Student: The target is the RiboL-PSP-HEPN domain-containing protein from Entotheonella.

Target sequence: MIMEKTPLQKFSKSLVWLKFLPWIQRDLKNLETNKKAFKIMYLNQSYILHVVALWQVFIEDEVKYAHKKVIENQSPGPFNVILQSQLERSIKRFMTPKKDDIDKLFSEVIGFDKISEKWEWDNMPRHQALRILDLIIQIRHQIAHKGRAKIELSFEKNFDYMKHIFNLAYITEYEIKKFLANLSGENFNEPRHIPHLN

Starting minibinder sequence: MTNKELDEILKNANIAKIMKIYLSPLFKNFGIDDIDDEFVKDFLNDDELSPEKQKELKKFFIVLALAYLGDDNEEALEEIEKEMKK

Computed backbone of the complex, before any changes:
């Protein structure tokens, strides 16, 4: 039996693609070209757009993963049809990967209440984890609707934002696996830590 | 895996070989075949970052590769090394 990749595994592969942007940026810095600083600014802005897009895909994949695990342990029937319909409606309405929308998605589909309350780790209290996510989403909104961010972006800042999003994804999948184990009456013995921090 | 363990991987493992297994399918999709260790080292490097941030970047890419490969990363690394020796 071939094991499918989890949402975190797929997300981890996809995040490396973001390195193409600073890789191109480095080559561009070495060229004689008009408006170099402006062109570099667009590459840095594209980085944020991609981070948020991959984060949204991760959340959608994670809720689908959790839904699949819930229904795999049930006999086919009308409740599974209702649950599938709810998943489809909730995904269709999921527009922005921010706190309230993510909490609503997991609550509606699998009954996980307020998953964002789990977003904390050593030296990162919950309120700060949420504030940084909100900042990232706000920057994406500015770029998408106004063509530019209010703050100056760089690869150094973008790398820190990407690490933050990875940390959120890691904790999210950890808590989903824990939730699923508890629903099945199974023990969950995996330690709660983010590899690059502990 | 801890930062201390990541430091040991950076010292002792051929990071380019490990990352080639992770990156080769991605680059093949863009029509770039035959990536080598020097290509991978160039891709992962960023001279604009401080030396400390460059180390953090390399550590984080190792974390991404290991997260993709699964829960028992040492066994996966050994399997990758075996494949690379063919």
């Amino acid at each position: 039996m071939i094991m499918e990749k989890t949402p975190l595994q797929k997300f981890s592969k996809s995040l490396v693609w973001l390195k193409f942007l600073p890789w191109i940026q480095r080559d561009l810095k070495n060229l004689e070209t008009n408006k170099k600083a402006f062109k570099i600014m667009y590459l840095n802005q594209s980085y944020i757009l991609h981070v948020v897009a991959l984060w949204q895909v991760f959340i959608e994949d994670e809720v689908k993963y959790a839904h699949k695990k819930v229904i795999e342990n049930q006999s086919p029937g009308p409740f599974n049809v209702i649950l599938q319909s709810q998943l489809e409606r909730s995904i269709k309405r999921f527009m922005t990967p921010k706190k309230d929308d993510i909490d609503k998605l997991f609550s509606e589909v699998i009954g996980f209440d307020k998953i964002s309350e789990k977003w904390e780790w050593d030296n990162m209290p919950r309120h700060q984890a949420l504030r940084i996510l909100d900042l990232i989403i706000q920057i994406r909104h500015q770029i998408a609707h106004k063509g530019r961010a209010k703050i100056e972006l760089s690869f150094e800042k973008n790398f820190d934002y990407m690490k933050h999003i990875f940390n959120l994804a890691y904790i999210t999948e950890y808590e989903i696996k824990k939730f699923l184990a508890n629903l099945s009456g199974e023990n969950f013995n995996e330690p709660r830590h983010i590899p690059h921090l502990n | 895996m801890t930062n201390k363990e990541l430091d040991e991987i950076l010292k002792n493992a051929n990071i380019a070989k490990i990352m080639k297994i992770y990156l080769s399918p991605l680059f093949k999709n863009f029509g770039i075949d035959d990536i080598d260790d020097e290509f991978v080292k160039d891709f992962l490097n960023d001279d604009e970052l401080s030396p400390e941030k460059q180390k953090e970047l390399k550590k984080f890419f190792i974390v991404l590769a290991l997260a993709y490969l699964g829960d028992d990363n040492e066994e996966a690394l050994e399997e990758i090394e075996k494949e690379m020796k063919k």

All structures and outcomes here are computed predictions, with nothing measured in a lab. What does N45S+D46Q do to the binder?

Tutor: Predicted affinity is essentially unchanged. In the binder's loop, Ser45 keeps the backbone hydrogen bonds to target Lys19 and Arg26 and adds another to Arg26. Gln46 still touches target Phe155, as Asp46 does, and also reaches Lys19, Pro22 and Arg26. These extra contacts bring no net gain, so the starting design remains the parent.

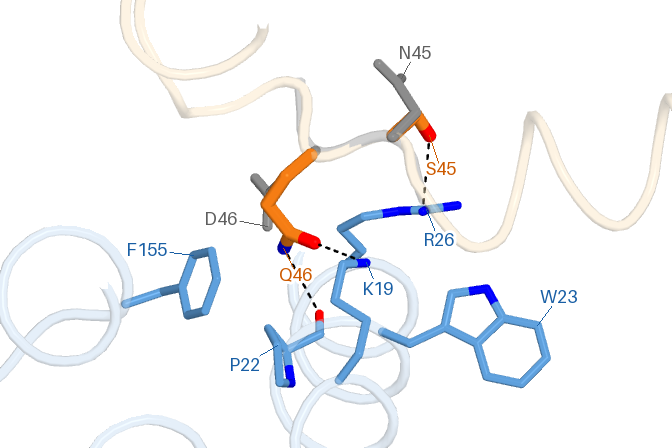
N45S+D46Q near target Lys19, Arg26 and Phe155, with old side chains gray, new ones orange and target residues blue. These views use one predicted model apiece and draw its polar contacts as dashes; the discussion ignores those that don't recur across predictions.

Student: What about F60Y+F61E?

Tutor: The calculation strongly disfavors it and finds no reliable pose. In the parent's fourth helix, Phe60 packs against target Phe159, Met162, Lys163, Phe166 and His196, while Phe61 meets target Val16 and Lys19. A hydroxyl or a charge may be costly on this largely hydrophobic surface, though either replacement could be responsible.

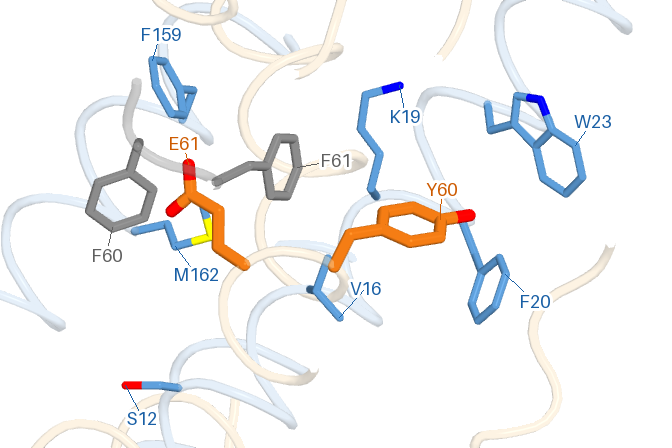
F60Y+F61E on the parent's pose, near target Val16, Lys19, Phe159 and Met162.

Student: And F27R+K53L?

Tutor: It is a far poorer predicted binder, again without a dependable pose. The parent's Phe27 rests on target Phe20, and its Lys53 forms a salt bridge with target Asp160. Putting a charge in place of the ring and a hydrocarbon in place of the lysine plausibly spoils both matches.

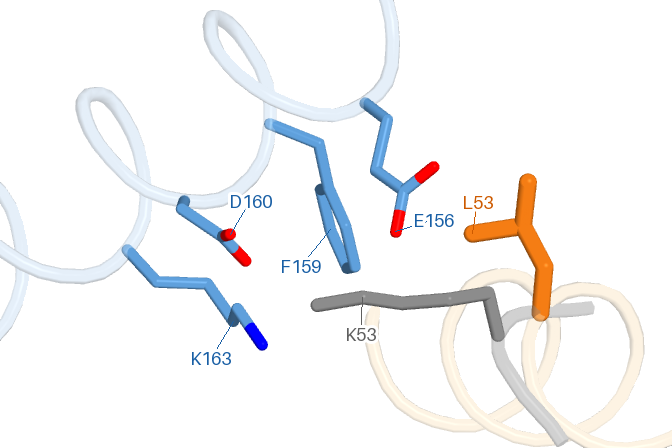
K53L on the parent's pose, near target Glu156, Asp160 and Lys163.

Student: How does N3D+F60Q fare?

Tutor: Predicted affinity falls sharply, and the binder cannot be placed with confidence. Its Asn3 only grazes the target's C-terminal tail, so I suspect the loss of Phe60, since a polar glutamine is a poor substitute for a ring among target Phe159, Met162 and Phe166.

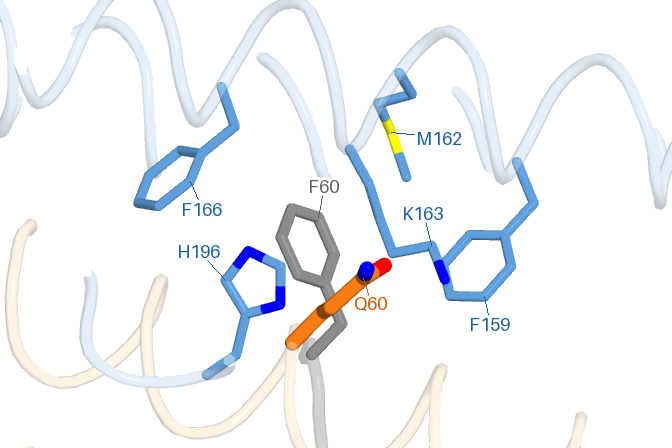
F60Q on the parent's pose, near target Phe159, Met162 and Phe166.

Student: What happens with A13K+D72I?

Tutor: It is predicted to bind more tightly and becomes the parent. Binder position 13 makes no lasting contact either way. Asp72 makes none either, but Ile72 packs against target Tyr170 and Pro195, while binder Lys59, Ile62 and Val63 gain contact with target Leu197. Extending the hydrophobic interface is the likely benefit, although the replacements are not tested separately.

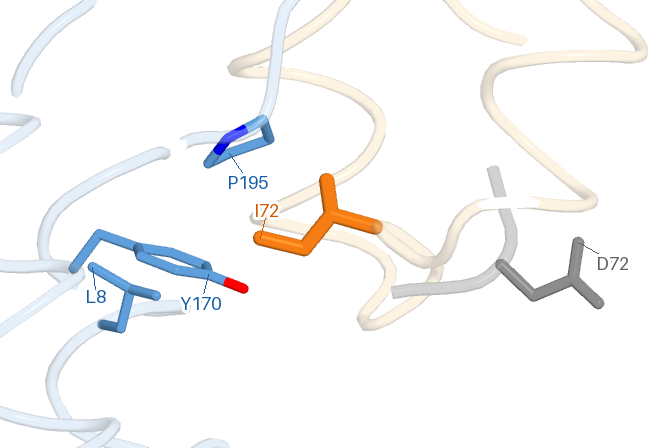
D72I, with the old binder on the new pose, near target Leu8, Tyr170 and Pro195.

Student: What does N29E+F30D do?

Tutor: The calculation rates it level with the parent, which stays. Both new acids form salt bridges with target Lys13, and Asp30 also packs against and hydrogen-bonds to target Trp17. Those gains may be offset by losing binder Phe30's contact with target Phe20, along with some contacts to target Trp23 and Lys19.

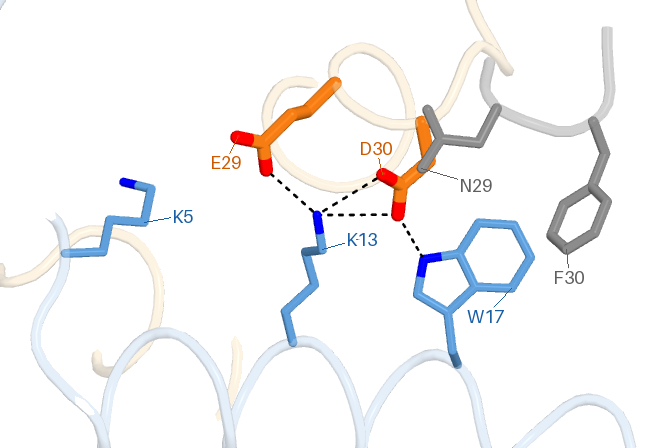
N29E+F30D, with the old binder on the new pose, near target Lys13 and Trp17.

Student: And F30D+F61Y?

Tutor: Predicted affinity rises, and both replacements are carried forward. Binder Asp30 again trades target Phe20 for Trp17 and a salt bridge with Lys13. Tyr61 keeps the old ring's packing on target Val16 and Lys19, and binder Asn3 gains a backbone hydrogen bond with target Asn198. Since Asp30 brings no gain alongside Glu29, Tyr61 may matter, but its contacts do not show why.

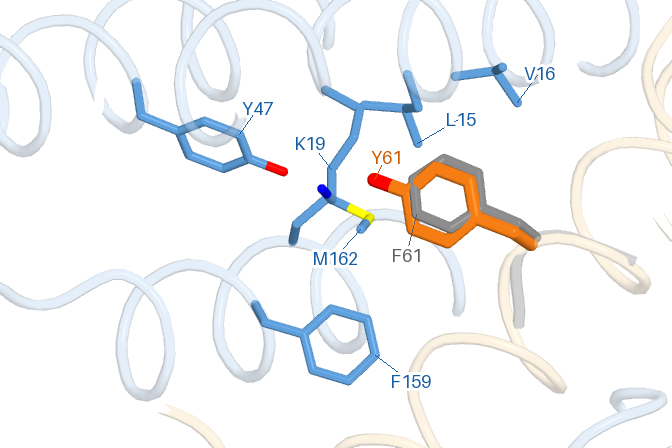
F61Y near target Val16, Lys19, Tyr47 and Met162.

Student: What about L10V+L26V?

Tutor: This is a better predicted binder, so it takes over as parent. Binder position 10 stays out of steady contact, and Val26 does what Leu26 does, packing on target Lys13 and Val16 with a backbone hydrogen bond to Trp17. Binder Leu6 newly touches target His196. The smaller side chains may let the helices settle differently, but the contacts explain little.

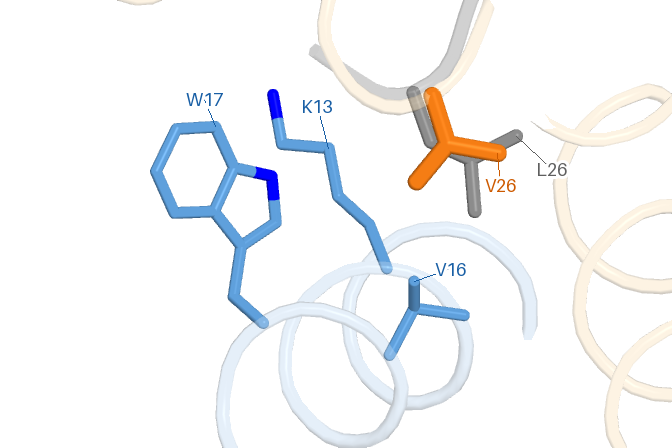
L26V near target Lys13, Val16 and Trp17.

Student: How does N3L+F43I compare?

Tutor: It is predicted to destabilize the complex and is dropped. Leu3 loses Asn3's hydrogen bond and packing with target Asn198. In the binder's third helix, Ile43 keeps target Lys19 and Trp23 but no longer reaches Val16, which the longer phenylalanine spans. Either loss could account for the result.

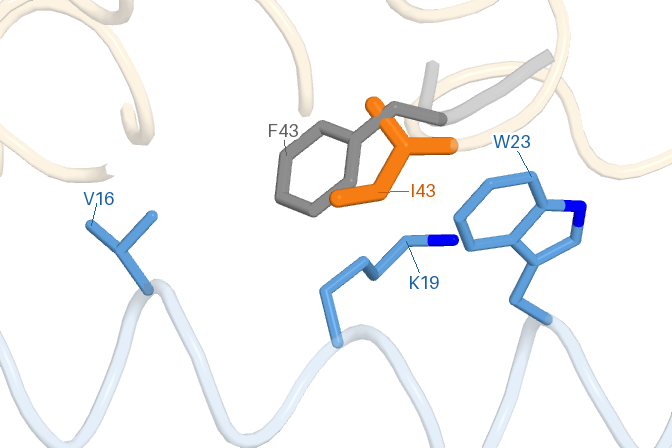
F43I near target Val16, Lys19 and Trp23.

Student: And D42Y+A67L?

Tutor: It is predicted to bind much more weakly, despite new contacts. Like Asp42, Tyr42 packs on target Trp23, and it adds Arg26 and hydrogen bonds to the target backbone. Leu67 keeps Ala67's contact with target Phe166 and gains a backbone hydrogen bond to Gln9. However, binder Asp30 loses its salt bridge and Val26 its hydrogen bond, so the added bulk may disturb the fit elsewhere.

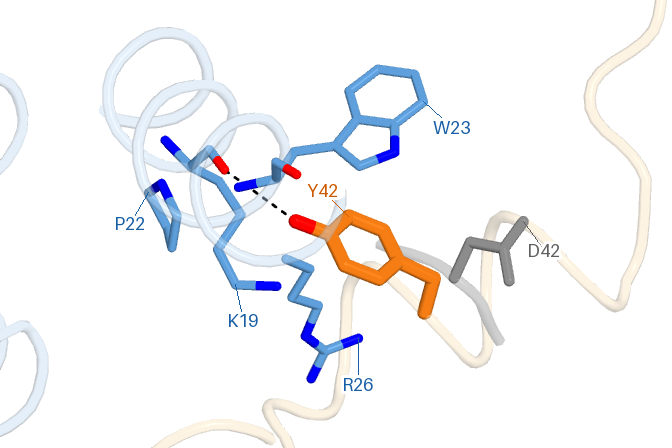
D42Y near target Lys19, Trp23 and Arg26.

Student: What comes of L6E+L64F?

Tutor: The calculation disfavors it. Glu6 gives up Leu6's contact with target His196. Binder Leu64 sits among target Ser12, Leu15, Val16, Met162 and Phe166, whereas Phe64 loses Val16 and reaches Phe159. The pose shifts, perhaps because the ring is too large for a space that suits leucine.

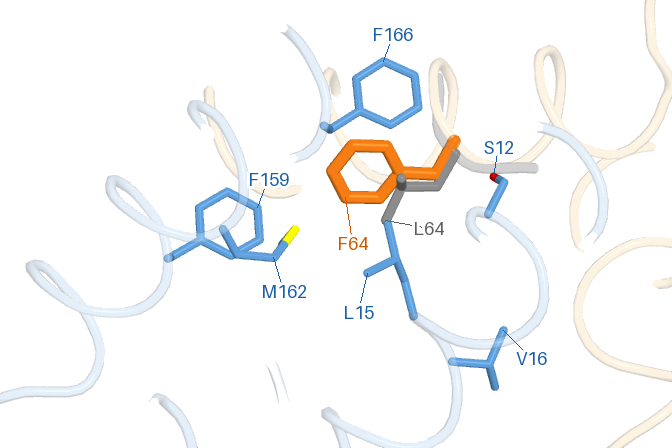
L64F near target Leu15, Val16, Phe159, Met162 and Phe166.

Student: What about K11E+N45S?

Tutor: Predicted affinity holds steady, and the parent is retained. Binder position 11 has no stable target contact with either charge. Ser45 still packs on target Arg26 but lacks Asn45's backbone hydrogen bond to it, which suggests that this bond contributes little.

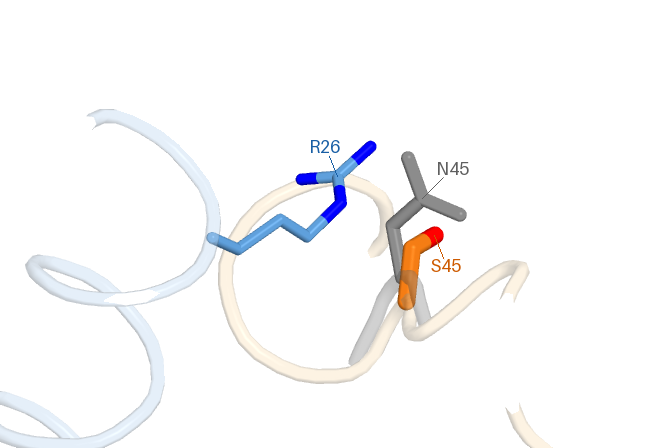
N45S beside target Arg26.

Student: And F43L+Y68P?

Tutor: This pair is predicted to destabilize the complex severely. Leu43 keeps target Val16 and Lys19 but loses Trp23. Pro68 touches target Gln9 but lacks the tyrosine's packing on Lys5 and Lys13. Proline also has no backbone amide hydrogen and may distort the binder's fourth helix, adding to the cost of losing both rings.

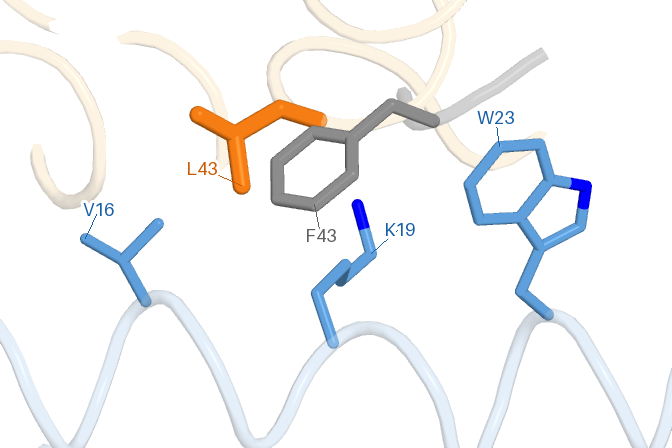
F43L near target Val16, Lys19 and Trp23.

Student: How does K20R+Y61F fare?

Tutor: It is a poorer predicted binder. Binder position 20 makes no steady contact as lysine or arginine. Phe61 keeps target Lys19 but exchanges Val16 for Met162, the pose moves, and binder Val26 loses its hydrogen bond to target Trp17. This supports a preference for tyrosine at 61, though Arg20 could act indirectly.

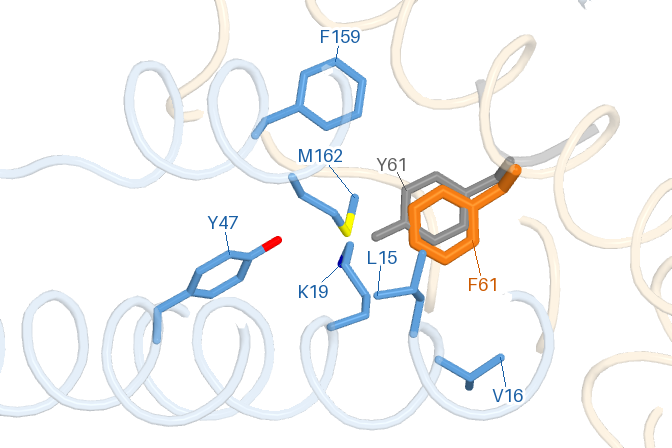
Y61F near target Val16, Lys19, Tyr47 and Met162.

Student: What does I32K+A67F do?

Tutor: Predicted affinity falls. Phe67 extends beyond target Phe166 to Leu8, Tyr170 and Pro195. But Lys32 abandons the packing that Ile32 makes on target Trp17 and Phe20, and nearby binder Asp30 loses its contacts too. Losing that loop's hold on the aromatic patch may outweigh anything the new ring adds.

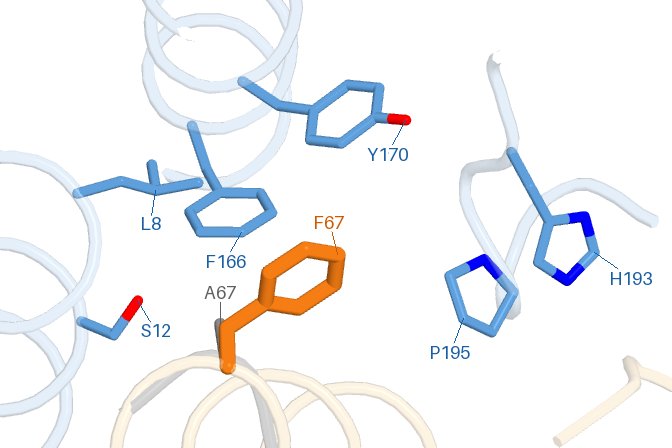
A67F near target Leu8, Phe166, Tyr170 and Pro195.

Student: And N3G+D30Y?

Tutor: It is predicted to bind more weakly. Gly3 loses Asn3's hold on target Asn198. Tyr30 packs on target Phe20, as the original phenylalanine does, but gives up Asp30's contact with Trp17 and salt bridge with Lys13. An acid seems to suit this loop in the current parent, though the flexible glycine may share the blame.

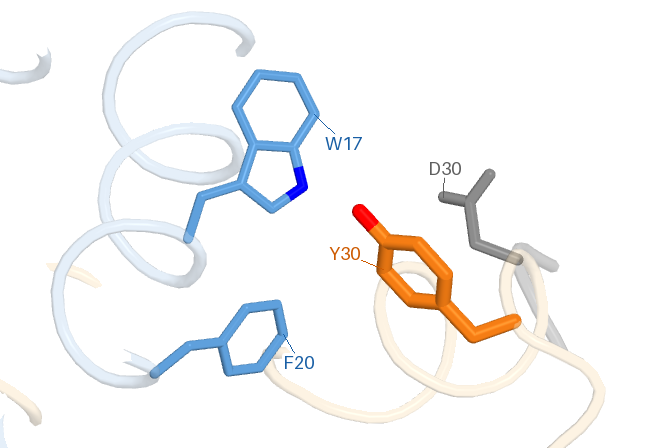
D30Y, with the old binder on the new pose, near target Trp17 and Phe20.

Student: What about N3S+Y68Q?

Tutor: The calculation ranks it below the parent. Ser3 makes backbone hydrogen bonds with target Pro195 and Asn198 but lacks asparagine's packing. Gln68 keeps target Gln9 and Lys13 and exchanges Lys5 for Ser12. A tyrosine ring probably covers the lysines' hydrocarbon stems better, although Ser3 may also contribute.

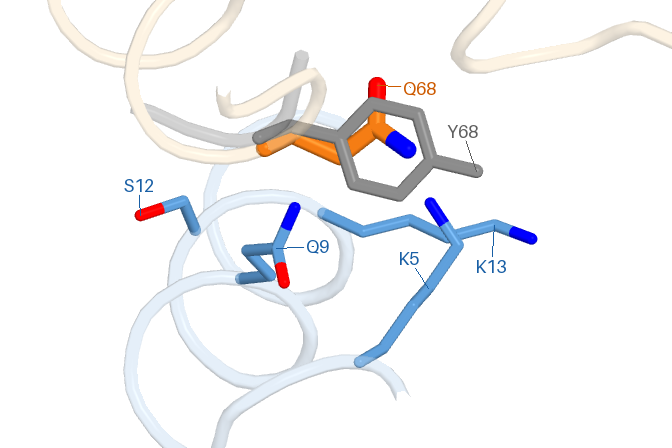
Y68Q near target Lys5, Gln9, Ser12 and Lys13.

Student: How does N45D+V63D turn out?

Tutor: Predicted affinity barely moves, so the parent stands. Asp45 replaces a backbone hydrogen bond to target Arg26 with a salt bridge. Asp63 loses Val63's packing on target Phe166 but keeps Pro195 and His196, and hydrogen-bonds to His193 and His196. The histidines probably give this acid enough polar partners to be tolerated beside the hydrophobic patch.

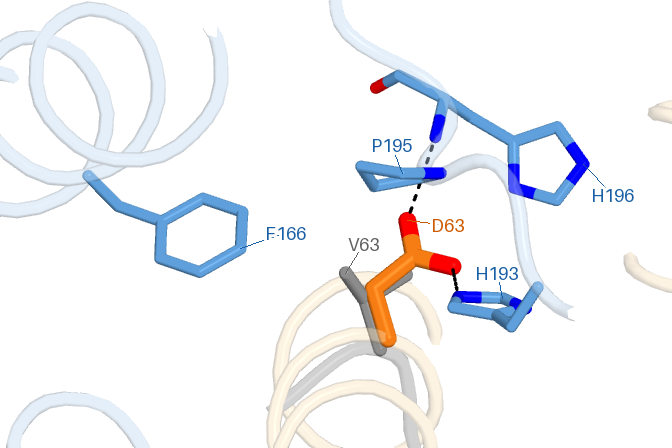
V63D near target Phe166, His193, Pro195 and His196.

Student: Which design is best overall?

Tutor: The one carrying L10V+A13K+L26V+F30D+F61Y+D72I. It is a far better predicted binder than the start, with a confidently modelled interface.

Final sequence: MTNKELDEIVKNKNIAKIMKIYLSPVFKNDGIDDIDDEFVKDFLNDDELSPEKQKELKKFYIVLALAYLGDINEEALEEIEKEMKK

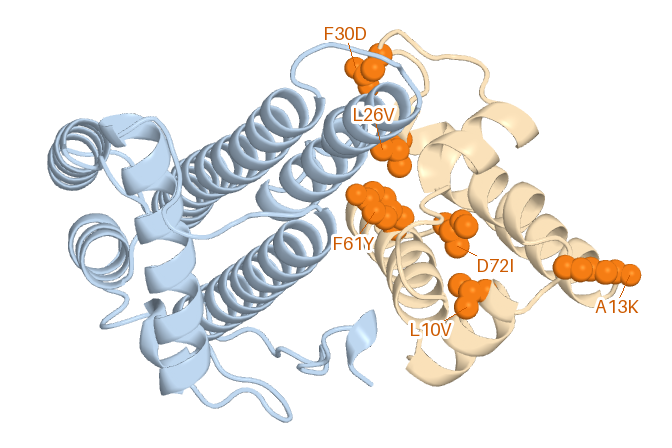
The whole final complex, with the target pale blue, the binder pale orange and side chains that differ from the start as orange spheres.

Student: So what does this target want from a binder?

Tutor: The predictions favor a hydrophobic face on the binder's fourth helix, with Phe60 and Leu64 against the target surface around Phe159, Met162 and Phe166, Tyr61 on target Val16 and Lys19, and Tyr68 against target Lys5 and Lys13. They also favor binder Phe43 spanning target Val16 to Trp23, a compact Val26, and a hydrophobic Ile32 on target Trp17 and Phe20. Ile72 accompanies a gain, though it is not among the final model's main contacts.

Around that core, the favored designs match charges, pairing binder Asp30 with target Lys13 and binder Lys53 with target Asp160, and they keep binder Asn3 against the target's tail. Binder positions 11, 45, 46 and 63 tolerate the polar replacements tried.

The calculations argue against more polar residues at binder position 60, charges at 27, 32 or 61, aliphatic replacements at 43, proline at 68 and extra bulk at 42, 64 or 67. Because replacements come in pairs, each of these preferences is an inference, and added contacts alone do not ensure higher predicted affinity.